# Mutating a nanobody against CcmA

The target is cell shape determination protein CcmA from Candidatus Komeilibacteria.

Target sequence: MFQNPPQTQKDKGSAETFIGPSVKLEGNFSGEGDVVIEGVMTGNLATKGDIRVGQGASIEAEVRSKNALIAGKVKGNITIGGHLKLASSAIINGDIRTFSLAIDEGAVVNGKIIMGKEKPIKDALSSDMPVDKSKA

Starting nanobody, numbered sequentially along the chain: EVQLVESGGGVVQPGGSLRLSCAASGSIAGARQTAWYRQAPGKQRELVALILRSGRTNSADSVKGRFTISRVNAKDTVYLQMNSLRPEDTALYYCYMWRIRSSEHNEYWGQGTLVTVSS

Backbone model:
Amino acid sequence: MFQNPPQTQKDKGSAETFIGPSVKLEGNFSGEGDVVIEGVMTGNLATKGDIRVGQGASIEAEVRSKNALIAGKVKGNITIGGHLKLASSAIINGDIRTFSLAIDEGAVVNGKIIMGKEKPIKDALSSDMPVDKSKA
Amino acid sequence: EVQLVESGGGVVQPGGSLRLSCAASGSIAGARQTAWYRQAPGKQRELVALILRSGRTNSADSVKGRFTISRVNAKDTVYLQMNSLRPEDTALYYCYMWRIRSSEHNEYWGQGTLVTVSS
């Protein structure tokens, strides 16, 4: 049972990304699969998948994803195409755009929140992409 | 709704071993993340080890090589094998699961099981 091989060298568009607690990552991060962050990240973070920011994670970045669950600290603007959940430990400093939002008691948001049916990423994703389907 | 119940905590001497179990009341197959976290007195909760949906695992540096996370989907159970325990491993250990259901993200936490490493 050699399940330690990185089976995702093929990443069929669902490759997961994990940024561990002792990792500090700087730069632009673009992906198609889910992202789990328990460490520190600075820059830009975008994925077509879902993002989870762990309780111990600290993000200083523009964040874009399909859905997201945030339990850690984010300094930057957050643009979610679908559903955003802020756990009770979340601390957000920046603006939020999302279709729908759930906020657990205790979460902190310092910024503007815009919710509803919008195309939140017009400059980066919606230009040439056939987002005409727009949704389900 | 899923309930997570940890067991296997206890008092052990330095250098000893413990295996923690986390029984889920629902399927853990397909969970985006299953994990163990711990919280020592006066400290924030920290990740110990996790398993991603693909089965890839990762551990915090402080426990790497000593702790191993695993799961058995047929039993809906996640395990943490802890070897070479040290006094600084003393903490309340929590089982965690992140699951997406009908586009909603769900987090589930257990109540915790206490591990005390003392001479």

All structures here are predicted, and each binding outcome is computed from them rather than measured.

## Leu52→Phe

This mutation is predicted to boost binding greatly. Leu52 in the binder's CDR2 rests against target Glu16 and Val36; phenylalanine keeps both contacts and reaches Asp34. The pose shifts, losing several hydrogen bonds involving backbone atoms while binder Arg56 gains a salt bridge to target Glu16. The broad ring probably covers this patch better, and the mutant becomes the reference.

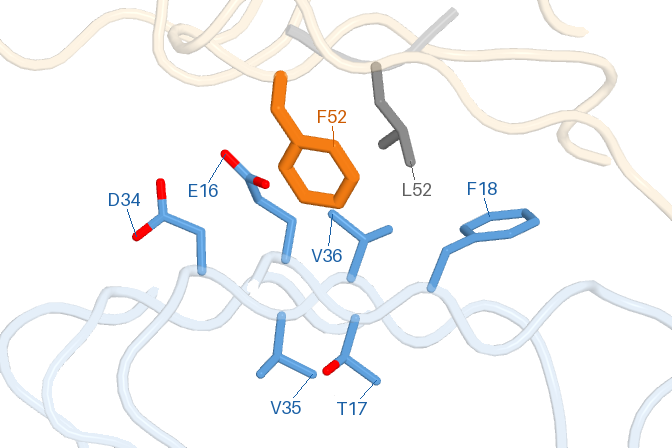
Leu52→Phe near target Glu16, Asp34 and Val36, with the old side chain gray, the new one orange and target residues blue. The close-ups each come from a single predicted structure, whose polar contacts are dashed; only those that persist from model to model count as bonds in the text.

## Gln33→Tyr

Tyrosine at this CDR1 position is predicted to be very damaging. Like glutamine, it touches target Val36 and hydrogen-bonds to target Arg52, and it adds packing against that arginine. More contacts appear than disappear, so they do not explain the loss.

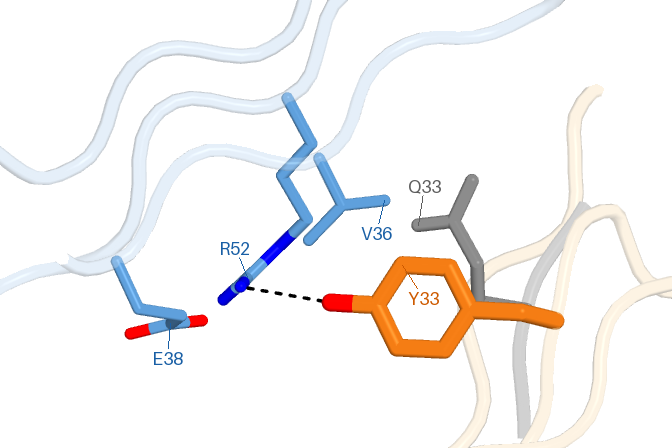
Gln33→Tyr beside target Val36, Glu38 and Arg52.

## Arg32→His/Phe52→Leu/Asn58→Leu

Together these are predicted to weaken binding sharply. In the reference, binder Arg32 forms a salt bridge with target Asp50, Phe52 covers the patch around target Val36, and Asn58 meets target Phe18. The mutant cannot be placed reliably on the target. Undoing the phenylalanine probably contributes, but the three effects cannot be separated.

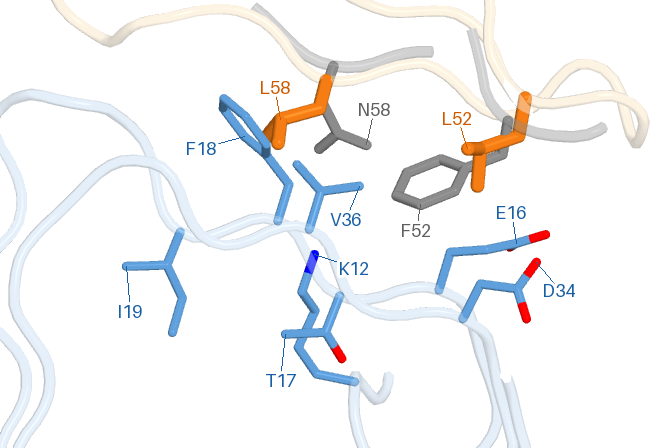
Phe52→Leu and Asn58→Leu overlaid on the reference pose, near target Glu16, Phe18 and Val36.

## Arg32→Tyr/Arg56→Tyr/Tyr96→Leu

This combination is predicted to be very harmful. The binder's two arginines lose their salt bridges to target Asp50 and Glu16, and position 96 in CDR3 loses its packing against target Arg52. None of the replacements holds a lasting contact in the shifted pose. Removing positive charge opposite acidic residues is one plausible cost.

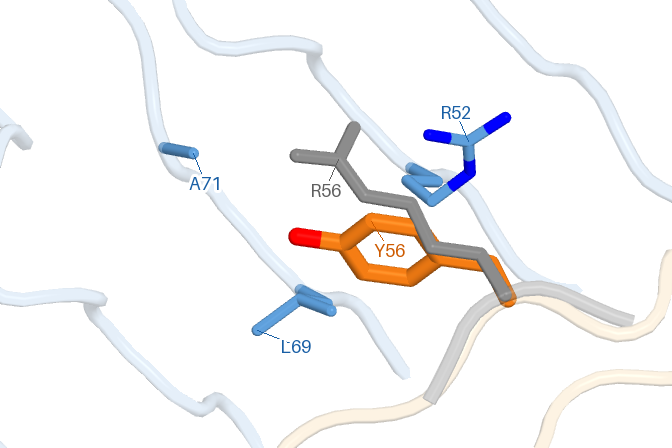
Arg56→Tyr with the reference binder overlaid on the new pose, and target Arg52, Leu69 and Ala71 drawn.

## Gln33→Met/Ser103→Gly/Glu104→Ser

These mutations are predicted to strengthen binding. Met33 keeps the contact with target Val36, a suitable partner for a nonpolar chain, but gives up the hydrogen bond to target Arg52. In CDR3, Ser103 only grazes target His83, whereas Gly103 hydrogen-bonds to it through the backbone. Binder position 104 makes no consistent contact either way.

The pose adjusts, and binder Tyr96, Ile100 and His105 gain contacts. Glycine may let the loop settle, although no mutation can be credited alone. All three enter the reference.

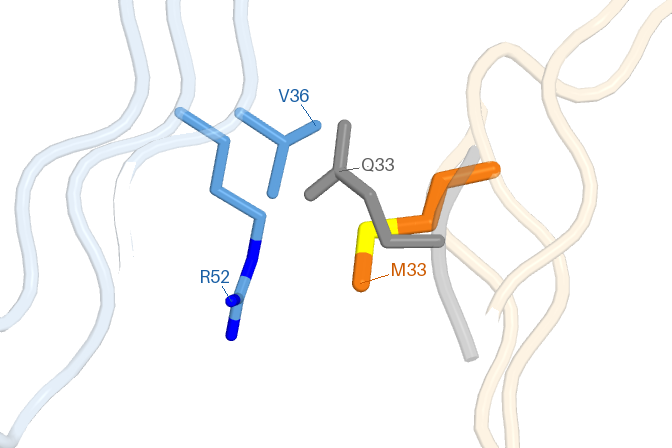
Gln33→Met next to target Val36 and Arg52.

## Phe52→Leu/Arg53→Lys/Tyr96→Ser

This set is predicted to diminish binding severely. Binder Phe52 now spans target Glu16, Phe18 and Val36, of which leucine retains only Glu16. Ser96 loses tyrosine's packing and hydrogen bond with target Arg52. Lys53 gains a backbone hydrogen bond to target Glu16, apparently too little to offset the loss of two rings.

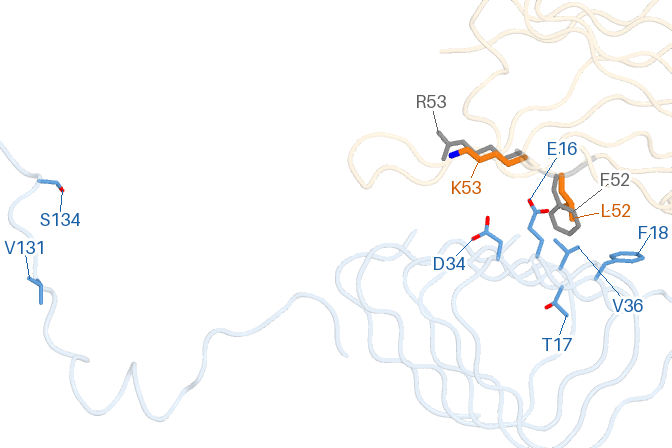
Phe52→Leu and Arg53→Lys around target Glu16, Phe18 and Val36.

## Arg32→Trp/Phe52→Ile/Gly103→Asp

The trio is predicted to be highly damaging. It alters binder residues that pair with target Asp34 and Asp50, cover Phe18 and Val36, and hydrogen-bond to His83, respectively. No dependable pose emerges, so lost charge, poorer shape and a stiffer loop all remain possible causes.

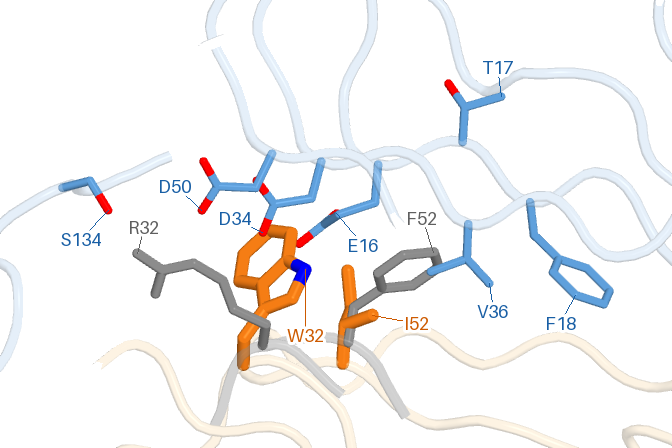
Arg32→Trp and Phe52→Ile overlaid on the reference pose, near target Phe18, Asp34, Val36 and Asp50.

## Arg56→Asn/Ile100→Met/Ser102→Arg

These changes are predicted to be tolerated, leaving binding about level. Asn56 still hydrogen-bonds to target Glu16. Met100 extends isoleucine's contacts with target Asp50 and Asn67 to Ala68 and Leu69, and Arg102 reaches target His83 where serine had no stable partner. Binder Gly103 and His105 each lose a hydrogen bond, perhaps cancelling the gains. The reference stays.

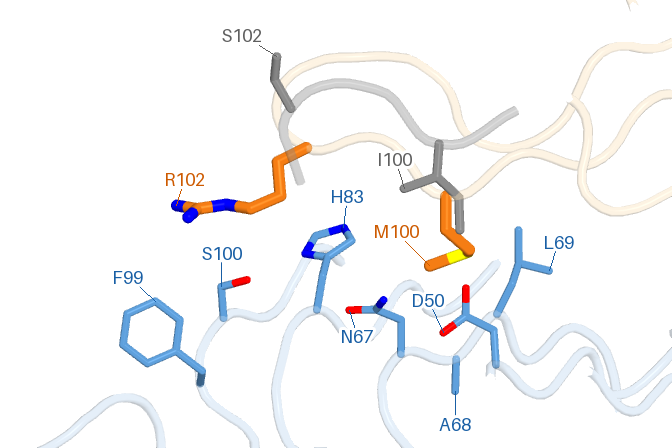
Ile100→Met and Ser102→Arg beside target Asp50, Asn67, Leu69 and His83.

## Ser54→Asn/Arg56→Phe/Gly103→Tyr

Here the mutations are predicted to weaken binding greatly. Asn54 keeps one of serine's two hydrogen bonds to target Glu16, and Phe56 trades a bond to that residue's backbone for packing against target Gln9 and Glu16. Tyr103 preserves the backbone bond to target His83. As the pose moves, binder Phe52 leaves target Phe18, so a disturbed CDR2 fit may be responsible.

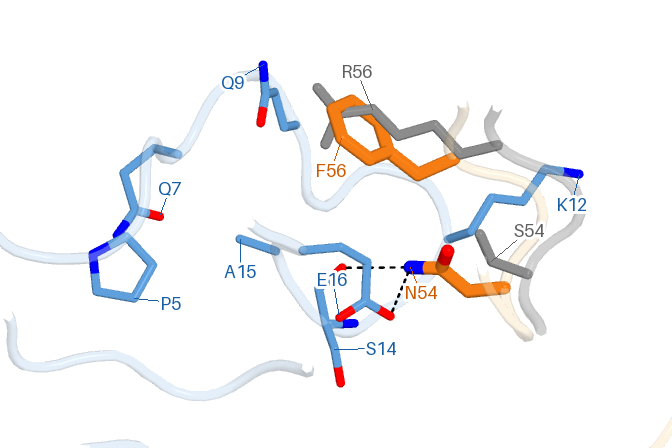
Ser54→Asn and Arg56→Phe near target Gln9 and Glu16.

## Trp98→Gln

On its own, this CDR3 mutation is predicted to be severely harmful. Tryptophan lies across target Asp50, Ile51, Arg52 and Leu69, all in strands. With glutamine, the model finds no convincing placement. The indole therefore looks like an anchor that a smaller, polar chain cannot replace.

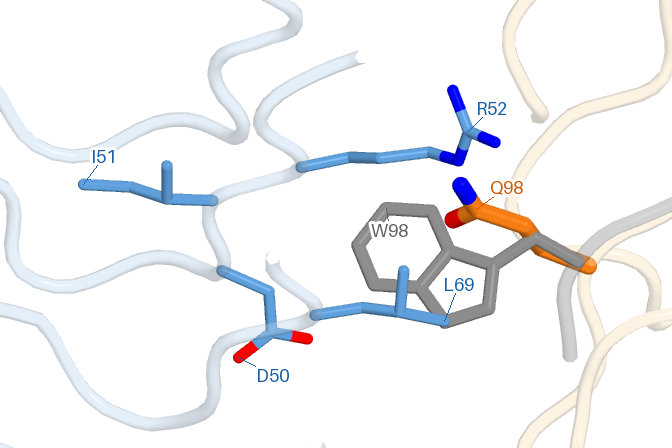
Trp98→Gln overlaid on the reference pose, with target Asp50, Ile51, Arg52 and Leu69.

## Arg53→Leu

Leucine here is predicted to diminish binding markedly. Binder Arg53 only brushes target Glu16, and leucine has no persistent contact in the altered pose. Direct contacts do not explain so large an effect.

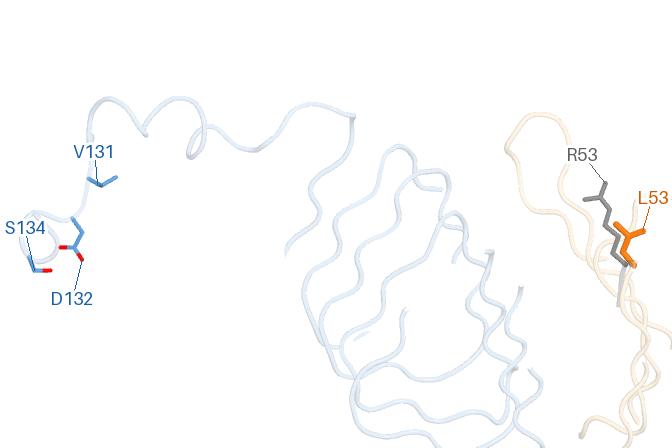
Arg53→Leu with target Val131, Asp132 and Ser134.

## His105→Val

This CDR3 mutation is predicted to be advantageous. Histidine touches target Asn67, Ala68, Leu69, His83 and Lys85 and hydrogen-bonds to the target backbone. Valine keeps only the packing with Leu69, His83 and Lys85, while binder Met33 gains contact with target Arg52. A compact nonpolar group may fit better here and cost less to remove from water. Val105 joins the reference.

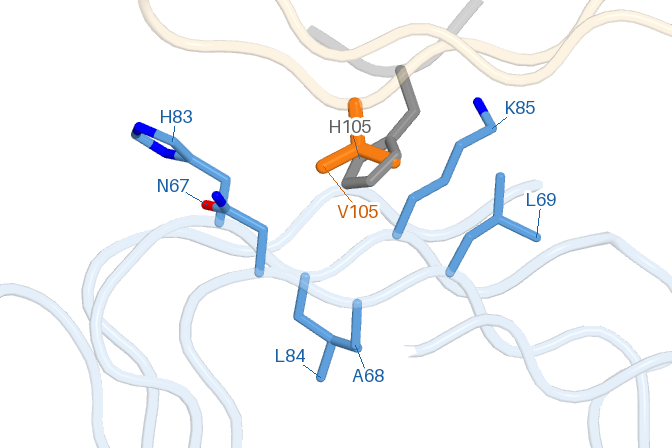
His105→Val among target Leu69, His83 and Lys85.

## Arg32→Tyr/Phe52→His/Tyr96→Trp

These substitutions are predicted to weaken binding substantially. Tyr32 merely skims target Asp50, where arginine forms a salt bridge. His52 keeps target Glu16 but loses the nonpolar Phe18 and Val36. Trp96 lies against target Arg52 without tyrosine's hydrogen bond. Any of the three could contribute.

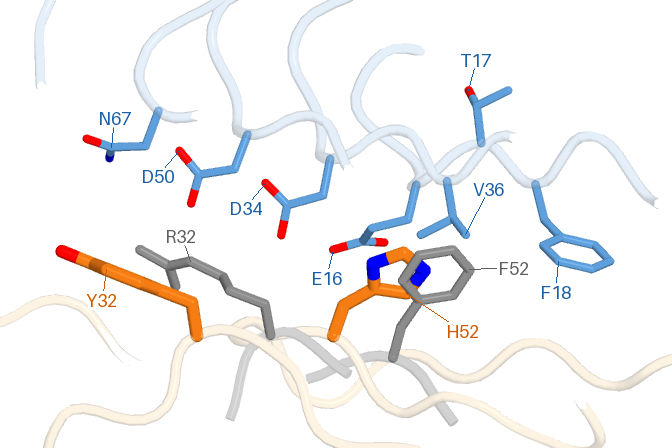
Phe52→His and Arg32→Tyr near target Glu16, Phe18, Val36 and Asp50.

## Tyr96→Trp

Taken alone, this mutation is predicted to be very damaging. Packing against target Arg52 survives, but the hydrogen bond goes. Farther away, binder Leu50 and Phe52 lose target Phe18, and Ser54 loses its backbone bond to target Glu16. The bulkier ring may unsettle CDR2 from across the interface.

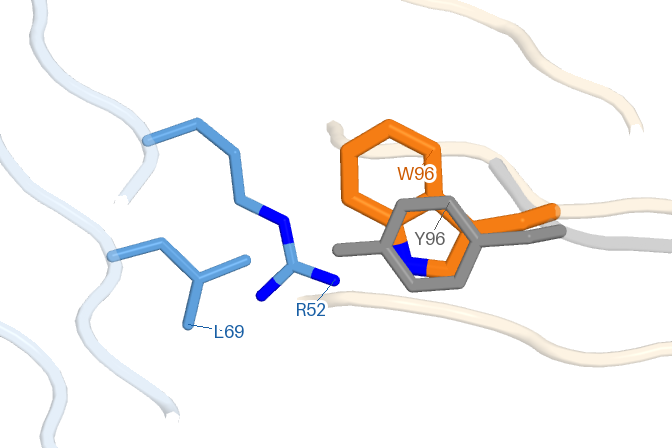
Tyr96→Trp beside target Arg52 and Leu69.

## Arg32→Gly/Ser104→Val/Glu107→Asp

This group is predicted to be harmful. Gly32 gives up the salt bridge to target Asp50, and Val104, like serine, hardly meets target His83. The shorter Asp107 switches its salt bridge from target Arg52 to Lys85. The original charge pairs may be worth more than their replacement, though neither is tested alone.

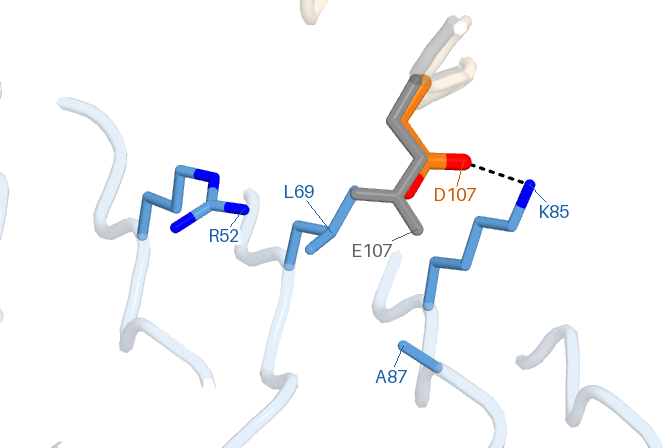
Glu107→Asp among target Arg52, Leu69 and Lys85.

## Tyr96→Phe

Removing the hydroxyl is predicted to be harmless, with binding essentially unchanged. Phenylalanine loses the hydrogen bond to target Arg52 but still rests against it. That bond thus seems dispensable, which suggests that tryptophan's problem is size or shape. The reference keeps Tyr96.

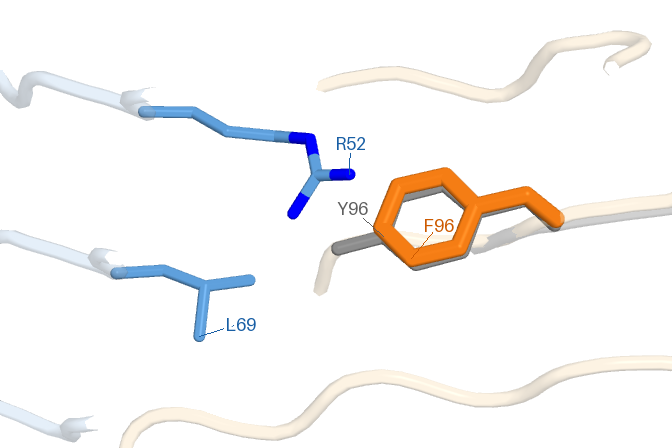
Tyr96→Phe beside target Arg52 and Leu69.

## The resulting design

The best design carries Gln33→Met/Leu52→Phe/Ser103→Gly/Glu104→Ser/His105→Val, which together are predicted to strengthen binding greatly over the start.

Final sequence: EVQLVESGGGVVQPGGSLRLSCAASGSIAGARMTAWYRQAPGKQRELVALIFRSGRTNSADSVKGRFTISRVNAKDTVYLQMNSLRPEDTALYYCYMWRIRSGSVNEYWGQGTLVTVSS

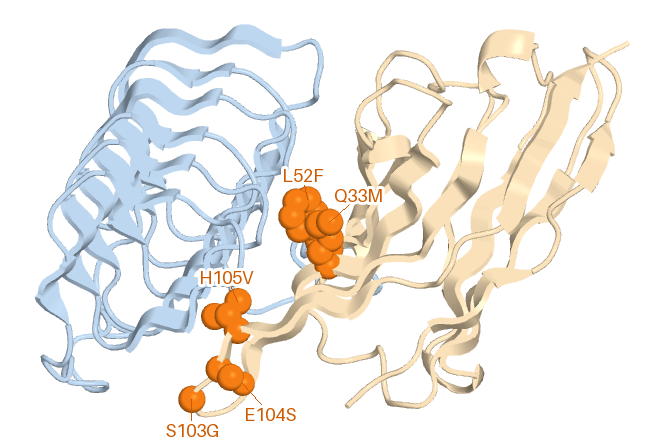
The final complex, with the target pale blue, the binder pale orange and the mutated side chains as orange spheres.

## What CcmA wants from a binder

The predictions favor three aromatic binder positions: phenylalanine at 52 over target Glu16, Phe18 and Val36, tryptophan at 98 across target Asp50 to Arg52 and Leu69, and tyrosine or phenylalanine at 96 against target Arg52. They also favor a compact valine at 105 and, as a group, Met33, Gly103 and Ser104.

Around this core, the preferred models keep binder Arg32 paired with target Asp50, Glu107 with target Arg52, and Ser54 with target Glu16, although that evidence comes from combined mutations. Framework Tyr37, Leu47 and Asp61 also make contacts but are untested.

The predictions argue against tyrosine at binder position 33, leucine at 52 or 53, tryptophan at 96 and glutamine at 98. They appear to reward side chains that fit their sites more than extra contacts or hydrogen bonds.